The target is a T9SS type A sorting domain-containing protein from Candidatus Poseidoniales, and the sequence used here may be a single domain of it. The binding site lies across several strands and their neighbouring loops, mixing hydrophobic and charged side chains.

Target sequence: MQNTNYLNILENEDHTPSEYSLLPAYPNPFNGLVNIPFAVPYQTNSKIIIFNVIGQKVNEISIEHFGTGKHTINWNGENELGHDVGSGIYFAQLDIEGARDFQKLVYLK

The binder is a helical minibinder of 69 residues. Each variant is built on, and compared with, the best design so far, called the reference. All structures and binding effects here are computed predictions, not experimental findings.

Starting binder: DVEEAFTNLMLALLPVADDDGELAEELVESIKEKLKKYGSKDFKKALKKLSPKERKKFKKVAKKYFAKQ

Computed backbone of the complex, before any changes:
Amino acid sequence: MQNTNYLNILENEDHTPSEYSLLPAYPNPFNGLVNIPFAVPYQTNSKIIIFNVIGQKVNEISIEHFGTGKHTINWNGENELGHDVGSGIYFAQLDIEGARDFQKLVYLK
Amino acid sequence: DVEEAFTNLMLALLPVADDDGELAEELVESIKEKLKKYGSKDFKKALKKLSPKERKKFKKVAKKYFAKQ
């Protein structure tokens, strides 16, 4: 009996999240860089969008390269042109096939 | 995009309304200002993009805040 078969079974079962989700961002508030942890049940074309309190998108971060499991991306408080968006409240949104999750980001530069 | 901005605001309002009333009021004011500036066409489109559960909750929250006018 091969030990490799047992390890493969354990790895697969331990790494499969049941749903897409955003986890608490940290540090929050942040002054330079915020980490946005997330979980995906399988690899898909998806992104995390960041928008402000008037609903304007300020940035988006592709997560299409991530396979099953928990991962972390980060955001440096810049828009898509590389300009600082300014201190304030922002939202990170994960939206995949109608499943949606959000994290409030407090940017205090 | 105005429709996208409405959708973003509507969806953010749902968890915020239970957690942070001052921020909820700010989000509602943003929606009201966009309605005044752009009319209701994109607002109605954004509302239809919400799931039935999300739409029901948004209408309940909005009724509370719009009634305060």

## Variant 1: L9F and E54Q

Binder L9, in helix 1, rests against the target's I54 and G55, while binder E54, in helix 4, forms a salt bridge with the target's R100. After L9F and E54Q, predicted binding is greatly reduced. No reliable bound arrangement emerges. A ring may crowd the target loop, and glutamine gives up a favourable charge, but these effects cannot be separated. The starting design remains the reference.

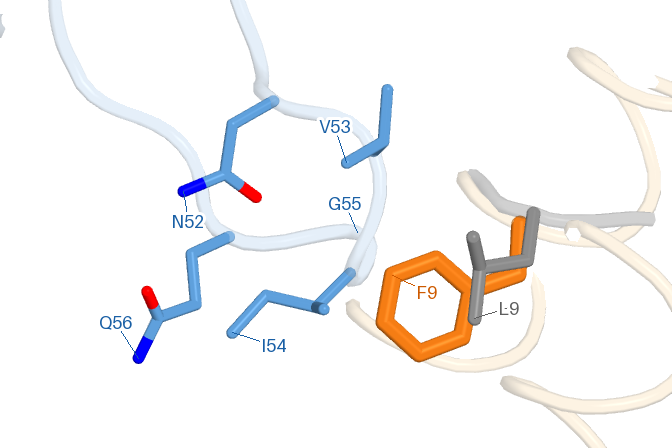
L9F overlaid on the earlier pose near target residues N52 to Q56, with the old side chain gray, the new one orange and the target blue. Here and below, any dashes link polar atoms that lie close in one sampled model; the text counts only contacts that most of the models share.

## Variant 2: A5N and P15F

Both positions are in helix 1, where A5 touches the target's G55 and P15 makes no lasting target contact. With A5N and P15F, modelled binding comes out much stronger than for the reference. N5 reaches the target's Q56 as well as G55, and F15 lies against its F91, F102, Q103 and K104. The new ring plausibly covers unused aromatic surface, and removing proline may steady the helix, though asparagine could also contribute. This variant becomes the reference.

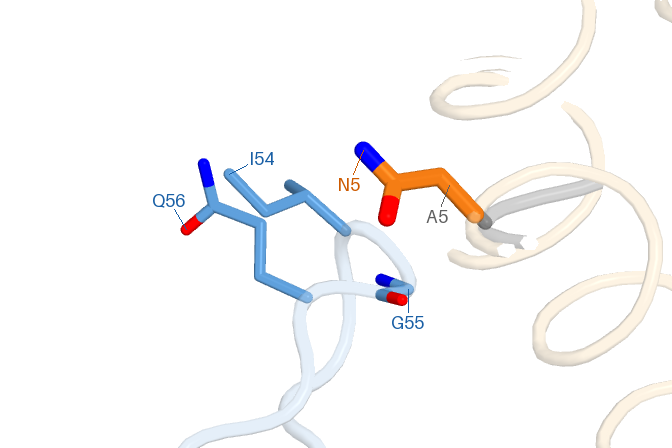
A5N beside target I54, G55 and Q56.

## Variant 3: L23Y and E26R

In helix 2, L23 sits on the target's I89 and F91, and E26 touches its V53. Relative to the reference, computed binding deteriorates sharply with L23Y and E26R. The variant has no dependable placement on the target. Reshaping a hydrophobic contact and reversing a nearby charge may each do harm. Neither substitution is kept.

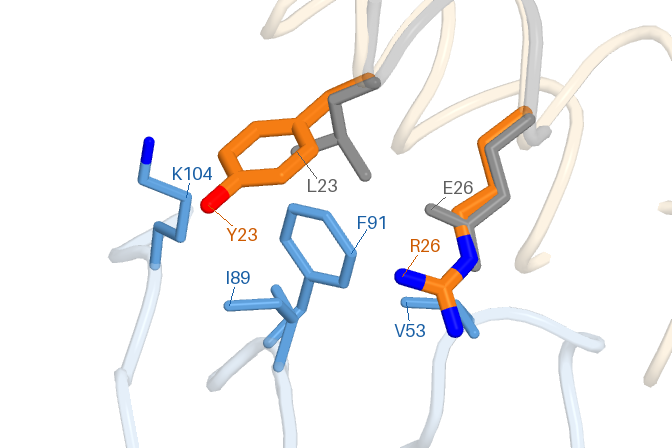
L23Y and E26R near target V53, I89, F91 and K104.

## Variant 4: N8L and L23W

N8, in helix 1, touches the target's F51 and G55 and hydrogen-bonds to the G55 backbone, while L23 covers its I89 and F91. With N8L and L23W, the binder is expected to bind far less tightly. How it would sit is again uncertain. Leucine cannot make asparagine's hydrogen bond, and tryptophan may be too large for its place. The reference stands.

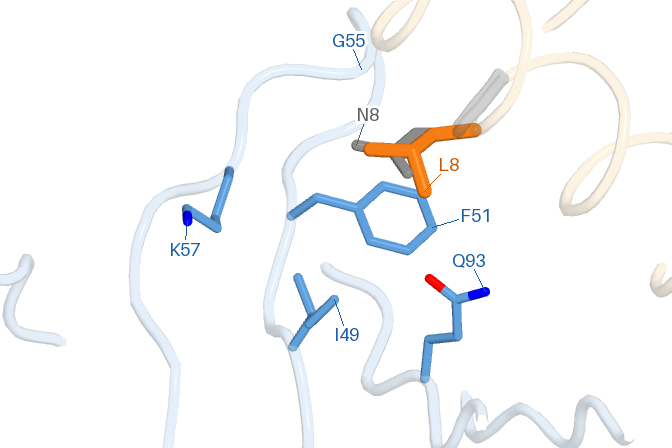
N8L among target I49, F51, G55, K57 and Q93.

## Variant 5: N5T and E54D

Binder N5 contacts the target's G55 and Q56, and binder E54 pairs with its R100. The N5T and E54D variant is predicted to bind less strongly. T5 touches only G55, D54 has no regular partner, and binder K34 loses its hydrogen bond to the target's I54 backbone. Aspartate keeps the charge but is probably too short to reach R100, although threonine may share the cost. Both are dropped.

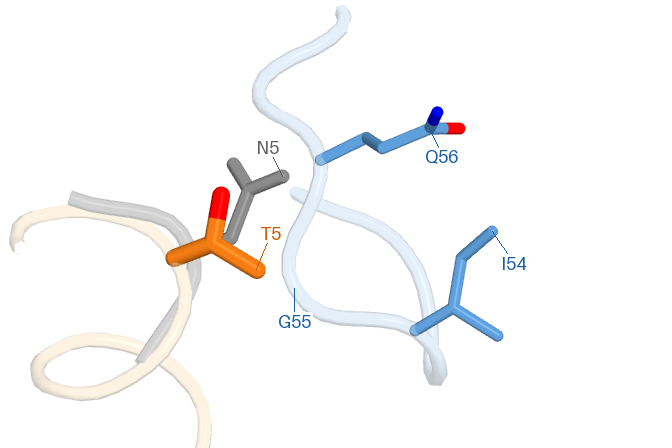
N5T beside target I54, G55 and Q56.

## Variant 6: N5Y and K34Y

N5 meets the target's G55 and Q56, while K34, in helix 2, leans on its I54 and hydrogen-bonds to that residue's backbone. Predicted binding after N5Y and K34Y is essentially unchanged. Y5 retains only the Q56 contact, and Y34 reproduces both of lysine's interactions. Position 34 therefore seems not to need a positive charge. The reference stays.

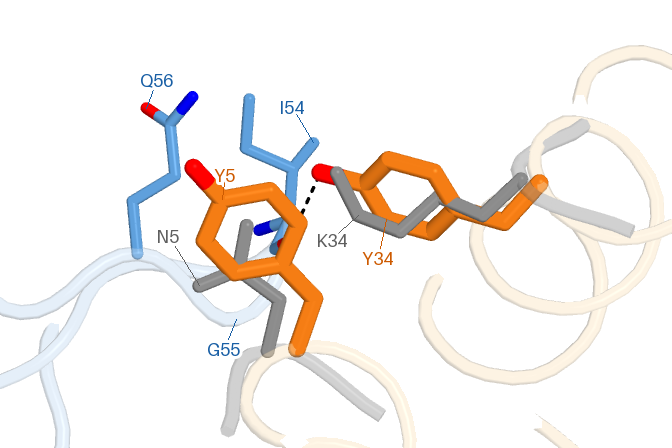
N5Y and K34Y around target I54, G55 and Q56.

## Variant 7: T7Y and L11G

In helix 1, T7 has no consistent target contact, and L11 lies against the target's R100 and F102. With T7Y and L11G, computed binding comes out stronger than for the reference. Y7 rests on R100 and hydrogen-bonds to it through the binder's backbone, while G11 only grazes R100 and F102. Aromatic rings pair well with arginine, and removing leucine may let the helix settle closer, but neither change is tested alone. Both enter the new reference.

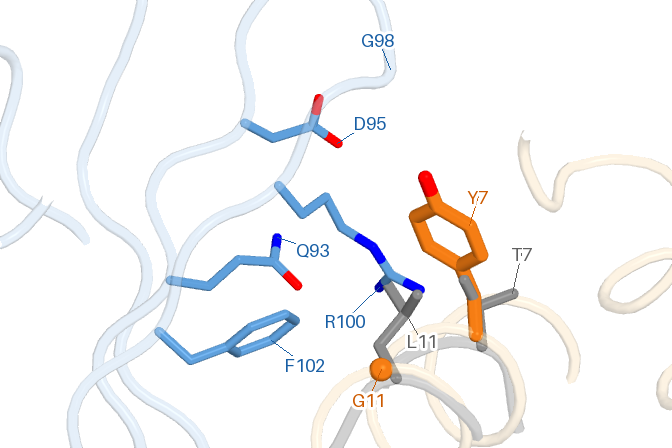
L11G and T7Y facing target Q93, D95, G98, R100 and F102.

## Variant 8: D20E and E26Q

D20, in the loop after helix 1, forms a salt bridge with the target's K104, and E26 touches its V53. With D20E and E26Q, modelled binding holds near the reference level. E20 keeps the bridge and also lies along K104, and Q26 still meets V53. Either acid apparently serves at position 20, while position 26 seems to need no charge. Neither change is adopted.

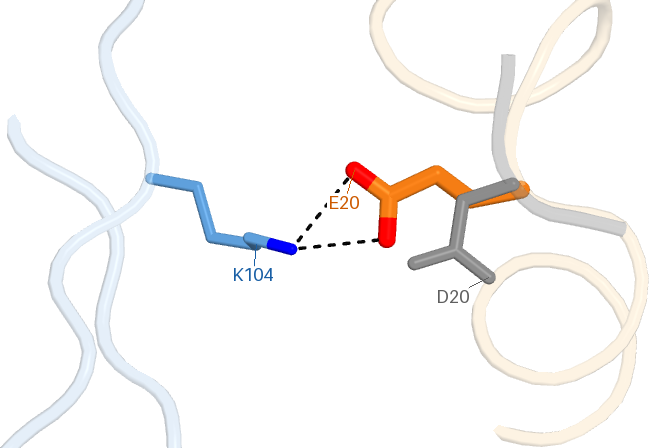
D20E beside target K104.

## Variant 9: K34Y and D42N

K34 touches the target's I54 and bonds to its backbone, whereas D42, in helix 3, has no lasting target contact. With K34Y and D42N, the binder is expected to bind about as tightly. Y34 again preserves lysine's interactions and N42 stays clear of the target, which likely explains the similarity. The reference is retained.

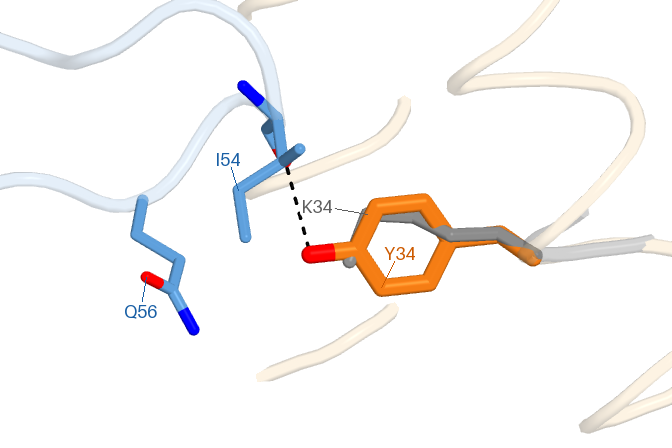
K34Y near target I54 and Q56.

## Variant 10: D20E and S30A

D20 pairs with the target's K104, while S30, in helix 2, touches its I54 and hydrogen-bonds to its V53 backbone. The D20E and S30A variant is predicted to bind about as strongly. E20 maintains the salt bridge, and A30 keeps the I54 contact without the hydrogen bond. That bond may be worth little, unless the closer contact of E20 with K104 compensates. Neither substitution is carried forward.

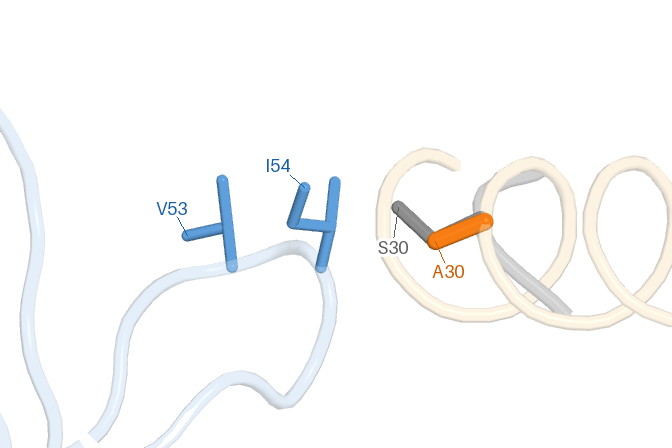
S30A beside target V53 and I54.

## Variant 11: F15W and L23Y

In the current reference, F15 contacts the target's F91, F102 and Q103, and L23 its I89 and F91. After F15W and L23Y, predicted binding is reduced. W15 hydrogen-bonds to the target's D101 and F102 backbone and touches F102, Q103 and K104, while Y23 lies on I89 and K104. Binder E22 gains a salt bridge with K104, but binder L27 loses the target's V53.

Both new rings have left F91, which suggests that added polar contacts do not repay lost hydrophobic packing. The reference stands.

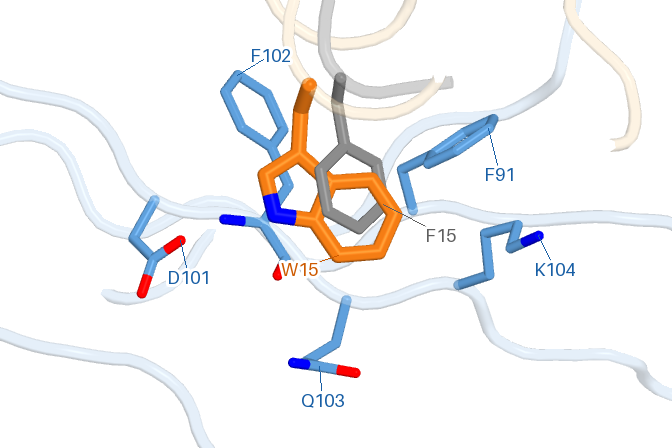
F15W near target F91 and D101 to K104.

## Variant 12: K34Y and K68G

K34 engages the side chain region and backbone of the target's I54, while K68, in the binder's tail, makes no regular target contact. With K34Y and K68G, computed binding comes out about equal to the reference. Y34 once more stands in for lysine and G68 stays off the interface, so little appears to change. Neither is kept.

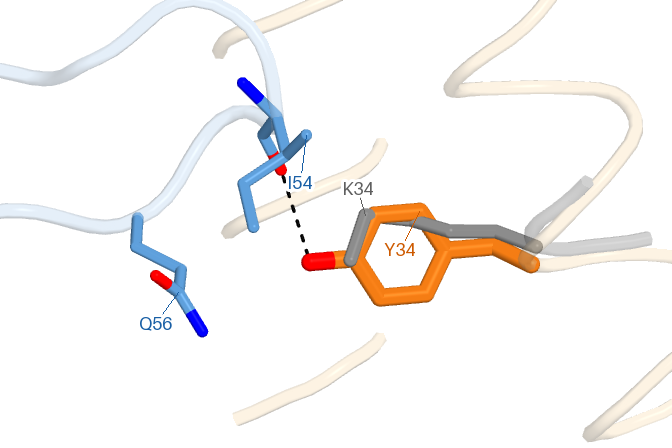
K34Y beside target I54 and Q56.

## Variant 13: N5A and S30V

N5 touches the target's G55 and Q56, and S30 contacts its I54 and bonds to its V53 backbone. With N5A and S30V, modelled binding remains much the same. A5 keeps only G55 and V30 only I54, while binder L23 loses the target's F91 and binder E26 its V53. The contacts do not explain why these losses cost so little. Still, restoring alanine hints that N5 was the lesser part of the gain in variant 2. The reference is unchanged.

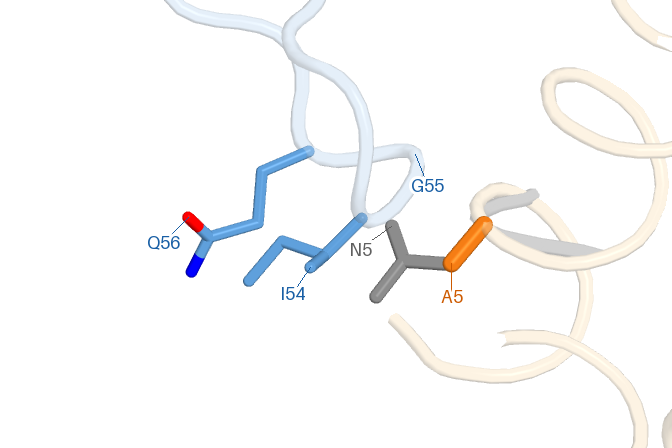
N5A near target I54, G55 and Q56.

## Variant 14: F15N and L23K

F15 and L23 both cover the target's F91, with F15 extending to its F102 and Q103 and L23 to its I89. With F15N and L23K, the binder is expected to bind far less tightly. N15 touches only F102, K23 has no stable target contact, and binder E26 loses the target's V53. Polar and charged side chains are probably poor partners for this hydrophobic patch. Both are discarded.

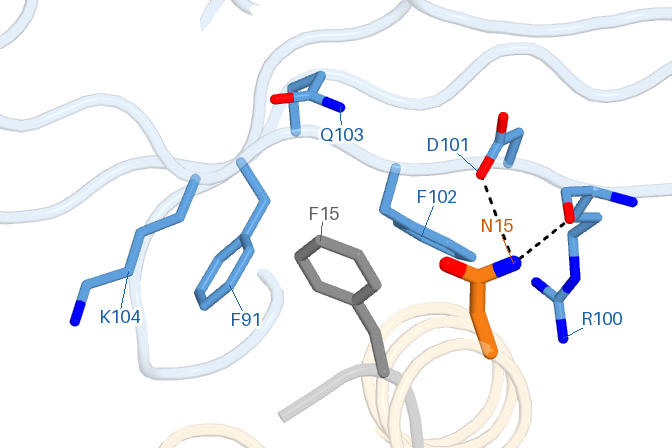
F15N near target F91 and R100 to K104.

## Variant 15: G11T and F15I

G11 just brushes the target's R100 and F102, and F15 spans its F91, F102 and Q103. The G11T and F15I variant is predicted to bind much less strongly. T11 touches F102 and hydrogen-bonds to the target's Q93, but I15 retains only F102. Binder Y7 now bonds to R100 through its side chain instead of its backbone, and binder S30 loses the target's I54. Isoleucine may lack the ring's reach, and threonine may push the helix outward. The reference stays.

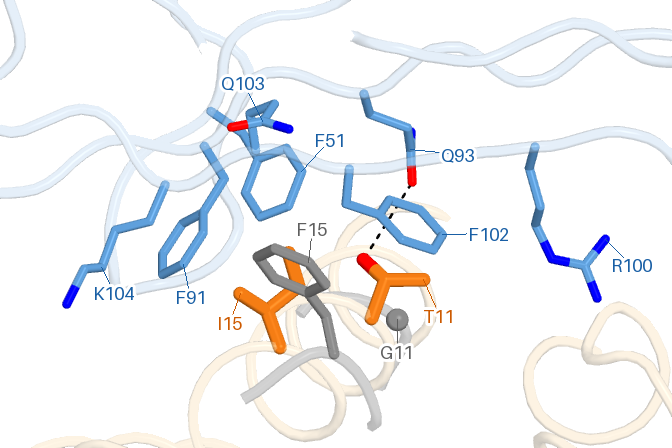
F15I and G11T facing target F51, F91, Q93, R100 and F102 to K104.

## Variant 16: G21P and F58M

Neither G21, at the start of helix 2, nor F58, in helix 4, has a lasting target contact. Predicted binding after G21P and F58M is about the same. Both new residues also stay off the interface, and the fold presumably tolerates them. Neither is adopted.

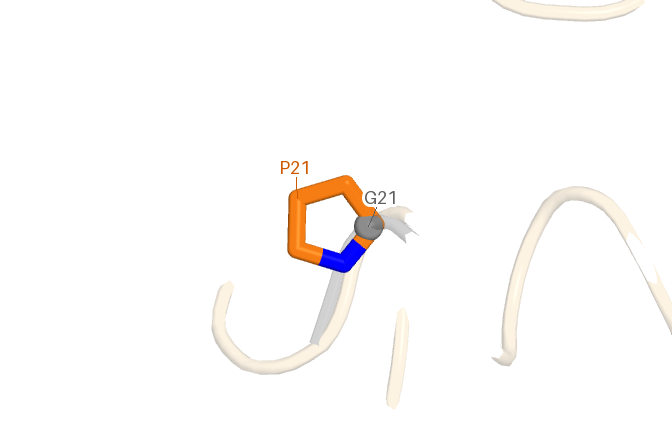
G21P, with no target residue close enough to be drawn.

## The resulting design

The best design is variant 7, carrying A5N, T7Y, L11G and P15F. Its interface is modelled with confidence, and its predicted binding is far stronger than that of the starting binder.

Final binder: DVEENFYNLMGALLFVADDDGELAEELVESIKEKLKKYGSKDFKKALKKLSPKERKKFKKVAKKYFAKQ

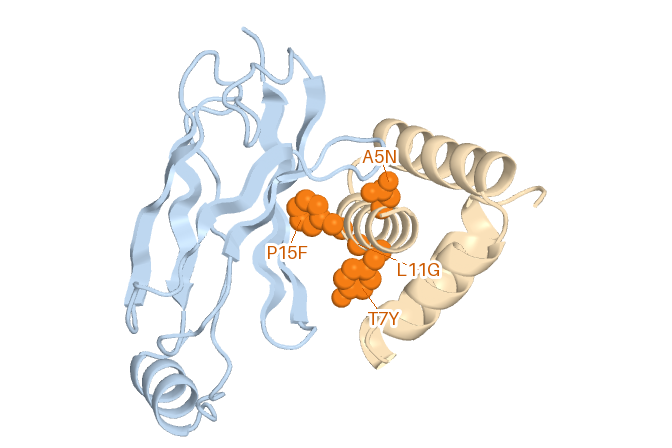
The final complex, with the target pale blue, the binder pale orange and side chains that differ from the start as orange spheres.

## What the target wants

Because substitutions came in pairs, preferences at single positions remain inferences. The predictions favor hydrophobic cover over the target's F51, I89, F91 and F102, supplied by binder A12, F15, V16, L23 and L27. Phenylalanine at 15 and leucine at 23 look best, as every variant replacing either has weaker predicted binding, whether the replacement is bulkier, branched or polar.

At the target's V53 to Q56 loop, the predictions favor keeping binder L9 and the hydrogen-bonding N8. Near its R100, they favor Y7 together with G11, and a glutamate at binder position 54, long enough for a salt bridge. Either acid at binder position 20 suits the target's K104.

There is more latitude at the edges, where the binder accepts alanine, asparagine or tyrosine at 5, glutamine at 26, alanine or valine at 30, and tyrosine at 34. Above all, the predictions argue against giving up packing on the target's F91 in exchange for extra polar contacts.